Side-chain replacements in a minibinder against a bacterial DUF559 domain-containing protein

The target, a DUF559 domain-containing protein or possibly one domain of it: MSKKRNYIISNPKLKAYARQLRNNSTLAEVLLWQKIKRKALGVGFHRQVPINEFIVDFYCHEIQLAIEIDGSSHDTQYDYDYRRQNILETKGVECIRFEDIAIKKELFSVLLALESKVEQLIKHES

The starting binder, 88 residues long: MSIFSLEEMKEMEEETIIAVLAYILLQFIDALENGEADPEDVIKRIKEILEFIEEQMKKSKNPSNRAEFQELYNFFSLLLAEIRRQEQ

Co-folded model of the target and the binder:
């Protein structure tokens, strides 16, 4: 059995590239889509779906579930977010939110939470 | 370690493959720094990924994508060298 230990990644090009990837907001959307497309969770999602005046990242019409990926800076539009949440609730749209960094670092956990939410909504136990 | 397999990637478009490979590289780096990875498993996976990237570059007809594949190849090679240097 190989031993595990903390490695120090010191190559400056590799460190810079890793930092660039952590800041790439498009990457999280691509990663999540690859795991939920083609009814992988039992229901169909669509990308970039307009709901009223907002565009949600992913949406499933069958269970009225919106998935939103929050970026690293989310502090500038508090009233907008509040209005958005109220409008979605008024239309009976359930929303689940994931941080960009959570998708990049903990994608398995994100998928488990999402699968659980989908199962809950199919059973109508909300 | 990674929830994307090489078989899954073969069915993706090149731009998506590039994004997934970048994610895998980041996962390897994070796991190694946190002591969560078996370095022998990571080395084996990197070698498989390098062969996969070579195959993608050979069949790709998009110069921009070929350049991105070459860049990824170089970064995976750098990580492999970093692991081996610390393993002696």
């Amino acid at each position: 059995m190989s031993k595990k230990r903390n490695y120090i990644i010191s190559n400056p090009k590799l460190k810079a590239y890793a930092r660039q990837l952590r800041n790439n907001s498009t990457l999280a959307e691509v990663l999540l889509w690859q795991k939920i497309k083609r009814k992988a969770l039992g229901v169909g999602f669509h990308r970039q779906v307009p709901i009223n005046e907002f565009i949600v990242d992913f949406y499933c019409h069958e269970i009225q579930l919106a998935i939103e990926i929050d970026g690293s800076s989310h502090d500038t539009q508090y009233d907008y977010d509040y209005r958005r949440q109220n409008i979605l609730e008024t239309k009976g749209v359930e929303c689940i939110r994931f941080e960009d960094i959570a998708i990049k670092k903990e994608l398995f956990s994100v998928l488990l939470a999402l699968e659980s939410k989908v199962e809950q909504l199919i059973k109508h136990e909300s | 370690m990674s929830i994307f397999s090489l078989e899954e990637m073969k069915e993706m478009e090149e731009e998506t493959i590039i994004a997934v490979l970048a994610y895998i590289l980041l996962q390897f780096i994070d796991a190694l720094e946190n002591g969560e990875a078996d370095p022998e498993d990571v080395i084996k996976r990197i070698k498989e990924i390098l062969e996969f990237i070579e195959e993608q570059m050979k069949k790709s007809k998009n110069p921009s994508n070929r350049a991105e594949f070459q860049e990824l190849y170089n970064f995976f090679s750098l990580l492999l060298a970093e692991i081996r240097r610390q393993e002696q």

The binder's opening loop lies against target Leu31, Gln34, Lys35 and Leu107. Its second helix crosses target Leu21, Arg22 and Lys104, while its fourth runs from target Tyr17 and Leu14 toward the target's N-terminal loop. All structures and binding outcomes here are computed predictions, and none comes from an assay. Each variant is compared with the parent, the best design up to that point.

1. Problem: Comment on whether Y23W favours or disfavours binding to the target. Solution: It is predicted to favour binding. In helix 2, binder Tyr23 rests against target Leu31 and Lys104. Tryptophan keeps both contacts, reaches target Leu27 and hydrogen-bonds to the Lys104 backbone. The broader ring and its NH probably suit this spot, outweighing a lost hydrogen bond between binder Glu40 and target Ser2. This variant becomes the parent.

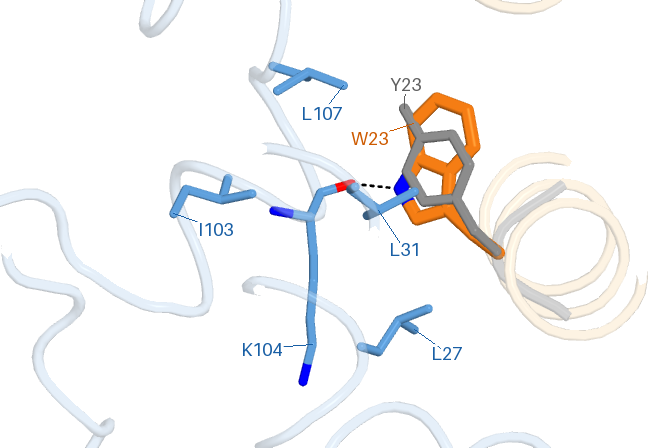
Y23W is shown with the old side chain in gray, the new one in orange, and target Leu27, Leu31, Ile103, Lys104 and Leu107 in blue. Dashes in these pictures mark polar contacts in a single prediction; the discussion ignores those that don't recur across predictions.

2. Problem: Does L26Y strengthen the binder's hold on the target? Solution: No, predicted binding gets weaker. Like leucine, tyrosine at this helix 2 position contacts target Ala18, Leu21 and Arg22, and it adds a hydrogen bond to Arg22. However, binder Asp30 loses its salt bridge to that arginine, and binder Gln27 its hydrogen bond to target Lys104. The larger ring may unsettle its neighbours.

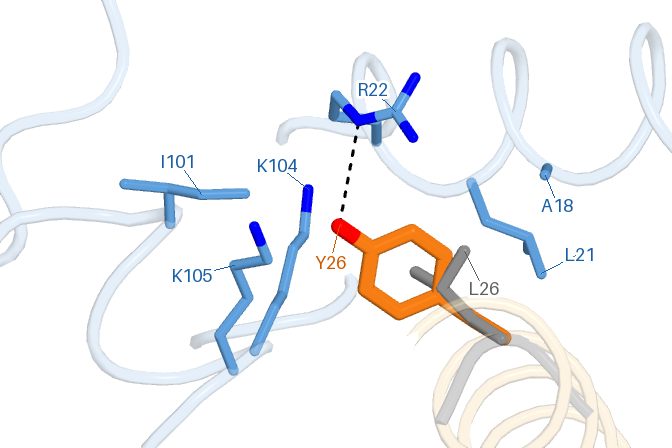
L26Y appears with target Ala18, Leu21, Arg22 and Lys104.

3. Problem: For the D38E variant, indicate the direction of any change in binding. Solution: No directional change is predicted. Binder Asp38, in a loop, only grazes target Lys4, whereas the longer glutamate lies against it. The charge is the same, and binder Glu87 loses some contact with target Tyr7. The parent keeps aspartate.

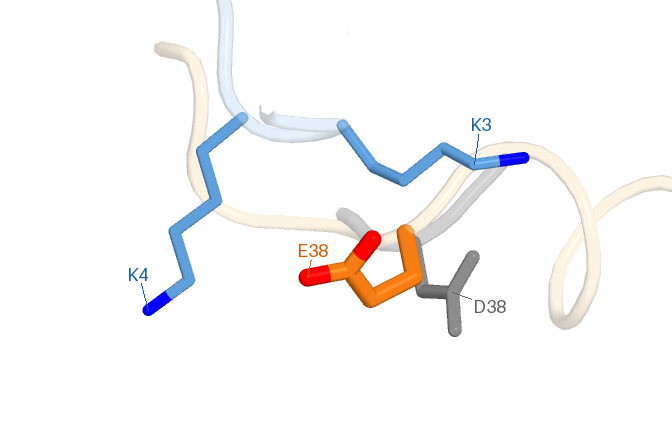
D38E is drawn beside target Lys3 and Lys4.

4. Problem: Say we put E82V into the binder. Gain, loss, or no real change? Solution: No real change in computed binding. In helix 4, binder Glu82 touches target Ile9 and hydrogen-bonds to the side chain and backbone of target Ser10. Valine cannot make those bonds and only brushes target Ile8, Ile9 and Leu14. The bonds may be worth little because water competes for them. The parent stands.

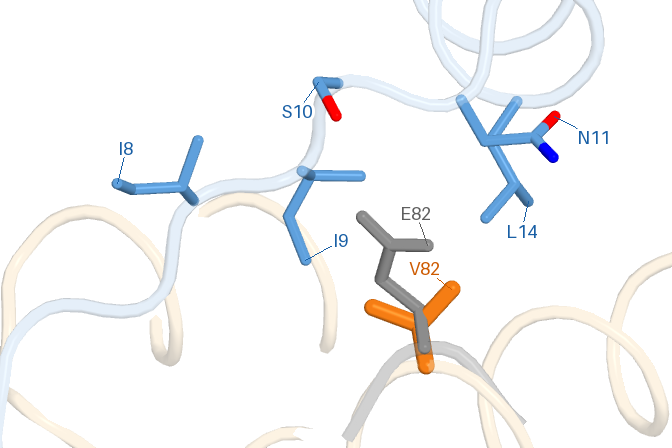
E82V is shown with target Ile8, Ile9, Ser10 and Leu14.

5. Problem: With E33W, does the binder become less sticky toward the target? Solution: No, it is modelled as about equally sticky. This helix 2 position keeps its backbone hydrogen bond to target Asn6, while its side chain shifts from target Ile9 to Ile8. Binder Glu87 loses a salt bridge to target Arg5. The large ring seems merely to trade contacts, and it is not kept.

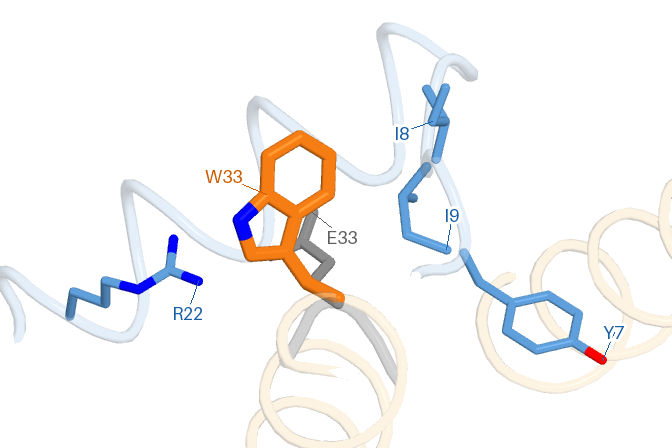
E33W appears with target Tyr7, Ile8, Ile9 and Arg22.

6. Problem: Comment on whether D30L+F75Y+E82D favours or disfavours binding. Solution: It is predicted to disfavour binding. In helix 2, binder Leu30 gives up the salt bridges of Asp30 to target Arg22 and Lys105, although binder Glu33 now pairs with Arg22. In helix 4, Tyr75 keeps the contacts with target Lys13, Leu14 and Tyr17, and Asp82 still bonds to target Ser10 but leaves Ile9. The lost charge is a plausible cause, but this variant does not isolate it.

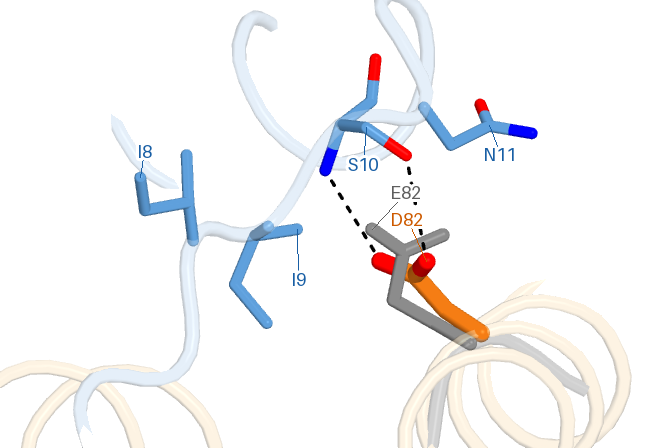
E82D is drawn with target Ile8, Ile9, Ser10 and Asn11.

7. Problem: Does Q27R strengthen the binder's hold on the target? Solution: Yes, it strengthens predicted binding. In helix 2, binder Gln27 hydrogen-bonds to the backbone of target Lys104. Arginine instead lies along target Lys105, and binder Trp23 gains contact with target Leu107. Arginine and lysine are both positive, so the benefit more likely comes from fit than from charge. This variant is the new parent.

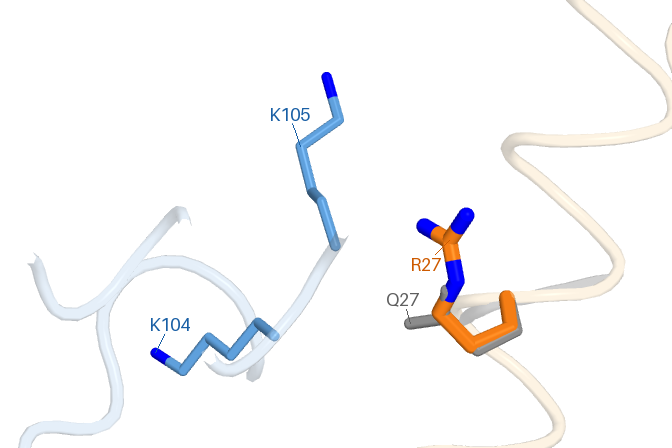
Q27R is shown beside target Lys104 and Lys105.

8. Problem: For the F4M variant, indicate the direction of any change in binding. Solution: Steeply downward, as computed binding deteriorates greatly. From the opening loop, binder Phe4 contacts target Leu31, Gln34, Lys35 and Leu107. Methionine loses both leucines, and binder Arg27 comes away from target Lys105. A thin, flexible chain apparently cannot fill this hydrophobic site as the ring does.

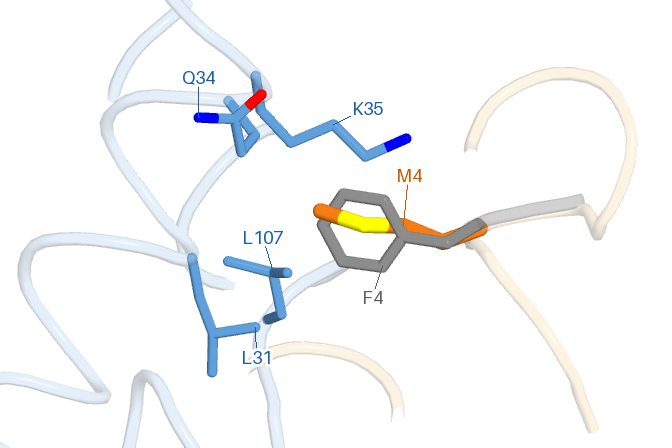
F4M appears with target Leu31, Gln34, Lys35 and Leu107.

9. Problem: Say we introduce M12Y+T16A+E71R. Gain, loss, or no real change? Solution: A predicted gain. Binder Tyr12, in a loop, settles against target Gln34, which methionine hardly reaches. In helix 2, Ala16 keeps threonine's contact with Gln34, and nearby Ala19 now meets target Val30. In helix 4, Arg71 skims target Tyr17, where glutamate has no lasting contact. A closer fit around Gln34 may explain the gain, but the credit belongs to the set, which passes into the parent.

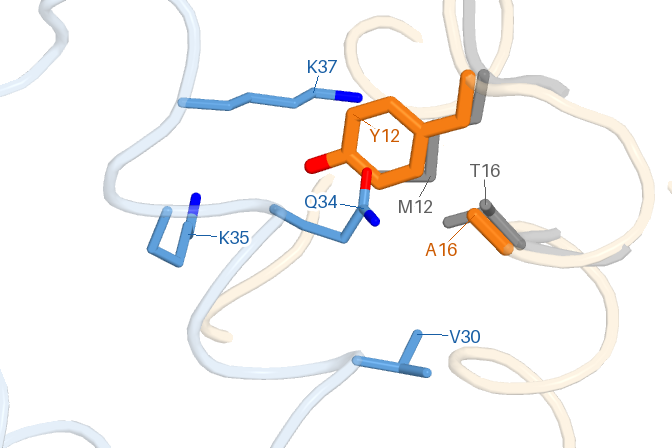
M12Y+T16A is drawn with target Val30, Gln34, Lys35 and Lys37.

10. Problem: With I3L, does the binder become less sticky? Solution: No, it is expected to be about as sticky. Either residue in the opening loop makes a backbone hydrogen bond to target Lys35 and covers target Leu107 and Phe108. Leucine no longer leans on Lys35, at no evident cost. The parent retains isoleucine.

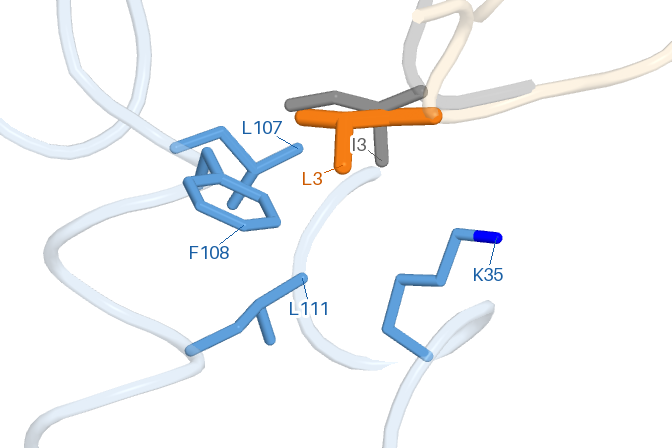
I3L is shown with target Lys35, Leu107, Phe108 and Leu111.

11. Problem: Comment on whether E40S favours or disfavours binding. Solution: By prediction, it does neither. In the current parent, Glu40 of helix 3 touches target Ser2 and again hydrogen-bonds to it. Serine keeps just the bond, suggesting that length and charge matter little here. The parent is unchanged.

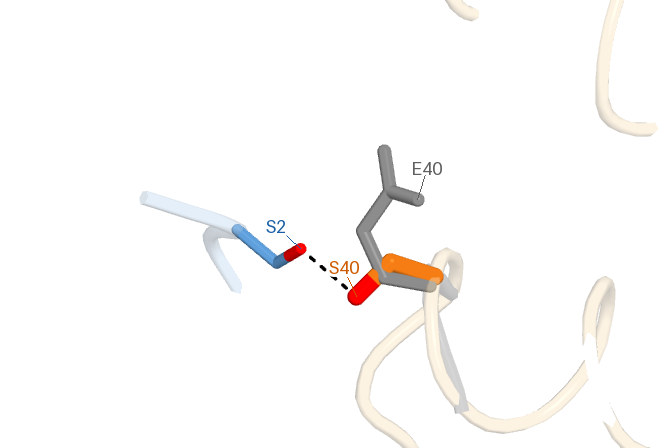
E40S appears beside target Ser2.

12. Problem: Does L78A strengthen the binder's hold? Solution: No, modelled binding stays roughly where it is. Alanine in helix 4 still touches target Leu14, as leucine does. Binder Glu82 gains a hydrogen bond to the backbone of target Asn11, while other contacts lapse, including that of binder Ile29 with target Ile9. The contacts do not show why these changes balance. Leucine stays.

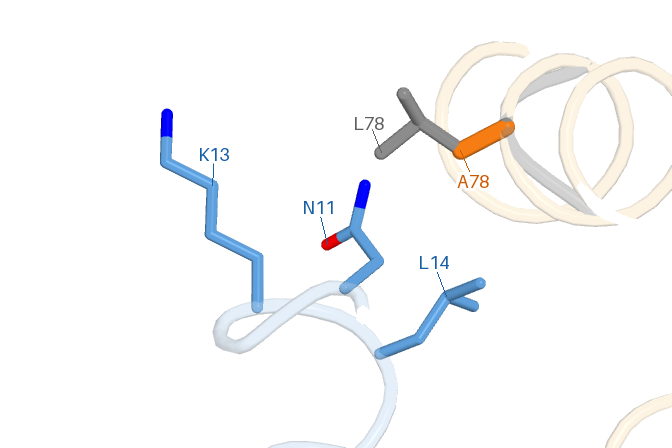
L78A is drawn with target Asn11, Lys13 and Leu14.

13. Problem: For the L26F variant, indicate the direction of any change in binding. Solution: Sharply downward, with predicted binding much weaker. Phenylalanine keeps leucine's contacts with target Ala18, Leu21 and Arg22 and adds Lys105. Other contacts form too, though binder Arg27 loses a hydrogen bond that it makes in this parent to the target Lys104 backbone. These changes hardly explain so large a drop, but together with L26Y they suggest that an aromatic ring fits poorly here.

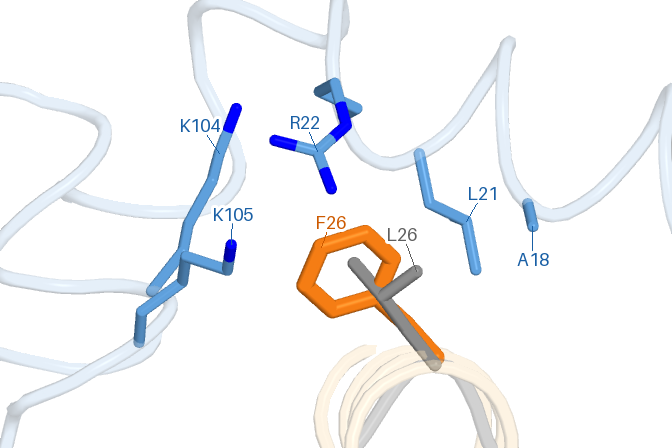
L26F is shown with target Ala18, Leu21, Arg22, Lys104 and Lys105.

14. Problem: Say we build F4Q+E82H+Q86W. Gain, loss, or no real change? Solution: A large predicted loss. Binder Gln4 keeps only a glancing contact with target Leu31, and neighbouring Ile3 leaves target Leu107 and Phe108. In helix 4, His82 trades the bonds to target Ser10 for one to the Ile8 backbone, while Trp86 rests on target Tyr7 and Ile8 without glutamine's hydrogen bonds. Given F4M, losing Phe4 is a likely cause, though the other replacements may contribute.

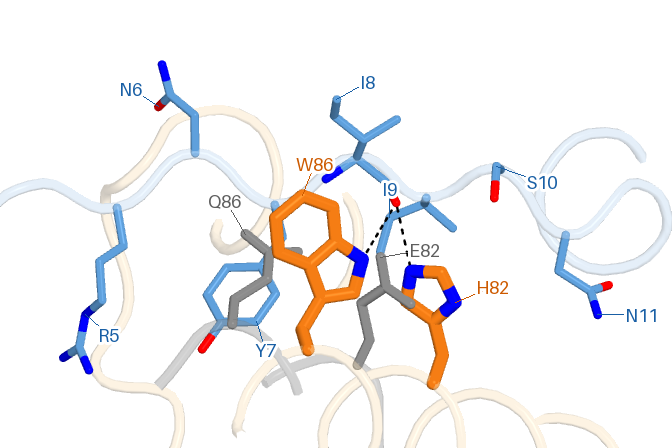
E82H+Q86W appears with the target stretch from Arg5 to Asn11.

15. Problem: With M1S+I3L+A19F+N34E, does the binder become less sticky? Solution: No, it is predicted to become stickier. In helix 2, binder Phe19 extends alanine's contact with target Val30 to Thr26 and Leu27. Binder Glu34 forms a salt bridge with target Lys105, whereas asparagine only brushes target Asn6. Binder position 1 has no lasting contact either way, and I3L alone is neutral, so the ring and the charge pair are the likelier contributors. All four replacements enter the parent.

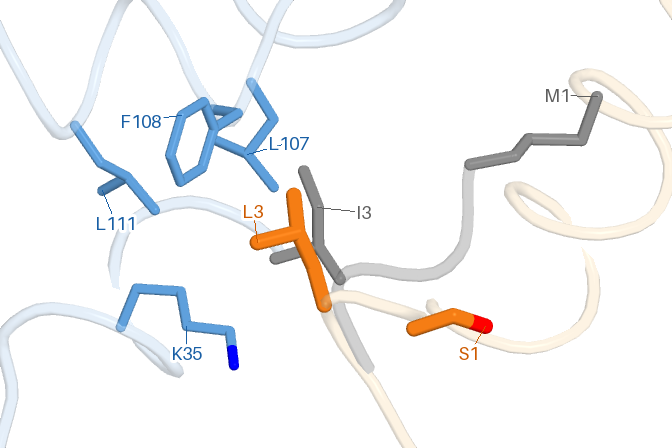
M1S+I3L is drawn with target Lys35, Leu107, Phe108 and Leu111.

16. Problem: Comment on whether L3P+Y12F+L26Q favours or disfavours binding. Solution: It strongly disfavours computed binding. Binder Pro3 preserves the contacts with target Lys35, Leu107 and Phe108, and binder Phe12 stays on target Gln34. Binder Gln26 keeps target Leu21 and Arg22 but loses Ala18. A polar amide in leucine's hydrophobic seat may be the trouble, although the loop replacements cannot be ruled out.

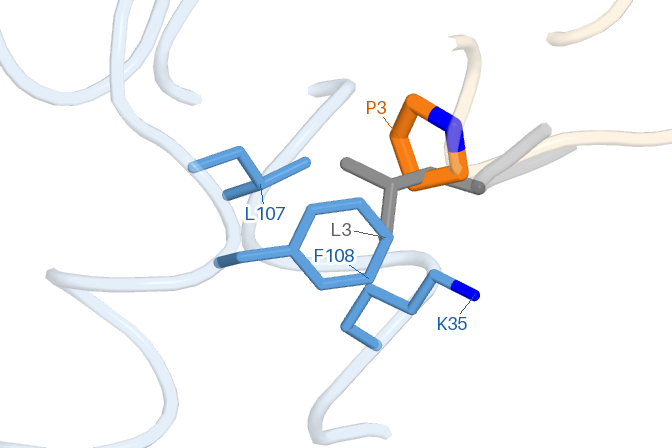
L3P is shown with target Lys35, Leu107 and Phe108.

17. Problem: Does I29M+D30A+G35S strengthen the binder's hold? Solution: No, predicted binding gets weaker. In helix 2, binder Met29 reaches beyond target Ile9 to Leu14 and Ala18. In the following loop, Ser35 bonds to the backbone of target Arg5 and Asn6, which glycine scarcely meets. But binder Ala30 cannot form aspartate's salt bridge to target Arg22, and binder Glu34 loses its bridge to target Lys105. The lost charge pairs may outweigh the additions.

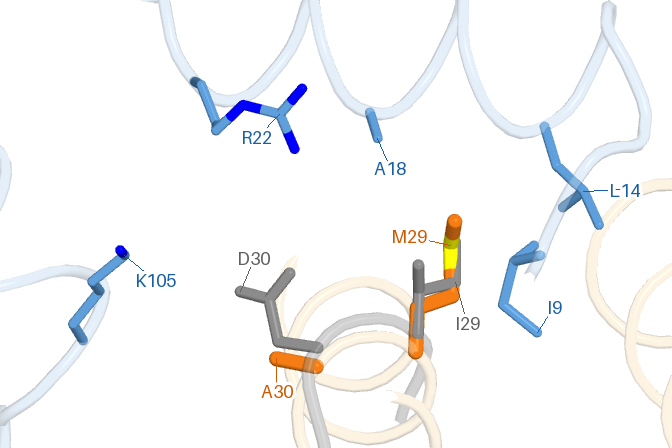
I29M+D30A appears with target Ile9, Leu14, Ala18, Arg22 and Lys105.

18. Problem: For the Y12W variant, indicate the direction of any change in binding. Solution: No directional change is computed. Tryptophan in this binder loop lies against target Gln34 just as tyrosine does, and its larger ring finds no further partner. The parent keeps Tyr12.

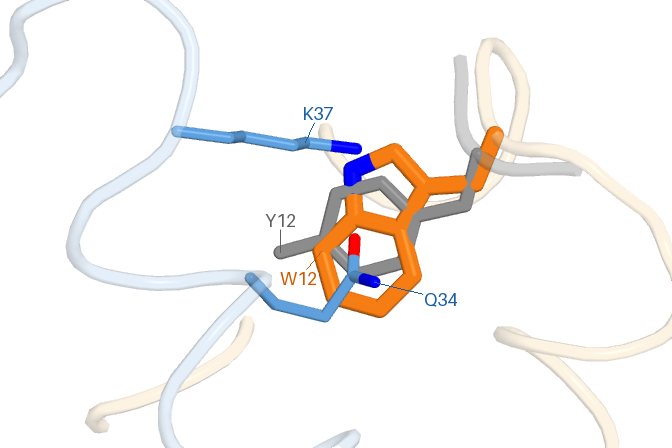
Y12W is drawn beside target Gln34 and Lys37.

The best design overall is variant 15, which carries M1S+I3L+M12Y+T16A+A19F+Y23W+Q27R+N34E+E71R. It is predicted to bind far better than the starting binder, and its interface is modelled with confidence.

Its sequence: SSLFSLEEMKEYEEEAIIFVLAWILLRFIDALEEGEADPEDVIKRIKEILEFIEEQMKKSKNPSNRAEFQRLYNFFSLLLAEIRRQEQ

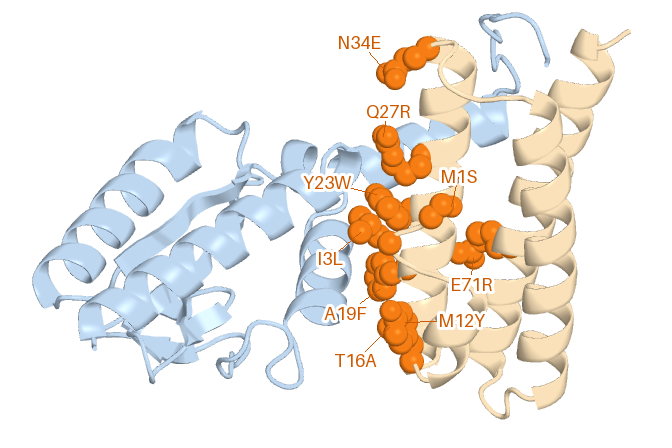
The whole final complex shows the target in pale blue and the binder in pale orange, with side chains that differ from the start as orange spheres.

What, then, does this target want from a binder? The predictions favour aromatic side chains over the surface around target Leu27, Val30, Leu31 and Leu107. Binder Phe4 and Trp23 are each supported by a single replacement, while Phe19, and Tyr12 beside target Gln34, are supported only as members of groups. Against target Ala18 and Leu21, the predictions prefer the medium-sized, aliphatic Leu26. They also favour binder Arg27 along target Lys105 and, less certainly, the acidic Asp30 and Glu34 facing target Arg22 and Lys105.

Binder positions 3, 33, 38, 40, 78 and 82 tolerate the single replacements tried but gain nothing from them. The changes to avoid, by these predictions, are removing the ring at binder position 4 and placing a ring at position 26. A polar residue at 26 and loss of the negative charge at 30 are probably unfavourable too, even when new contacts appear elsewhere.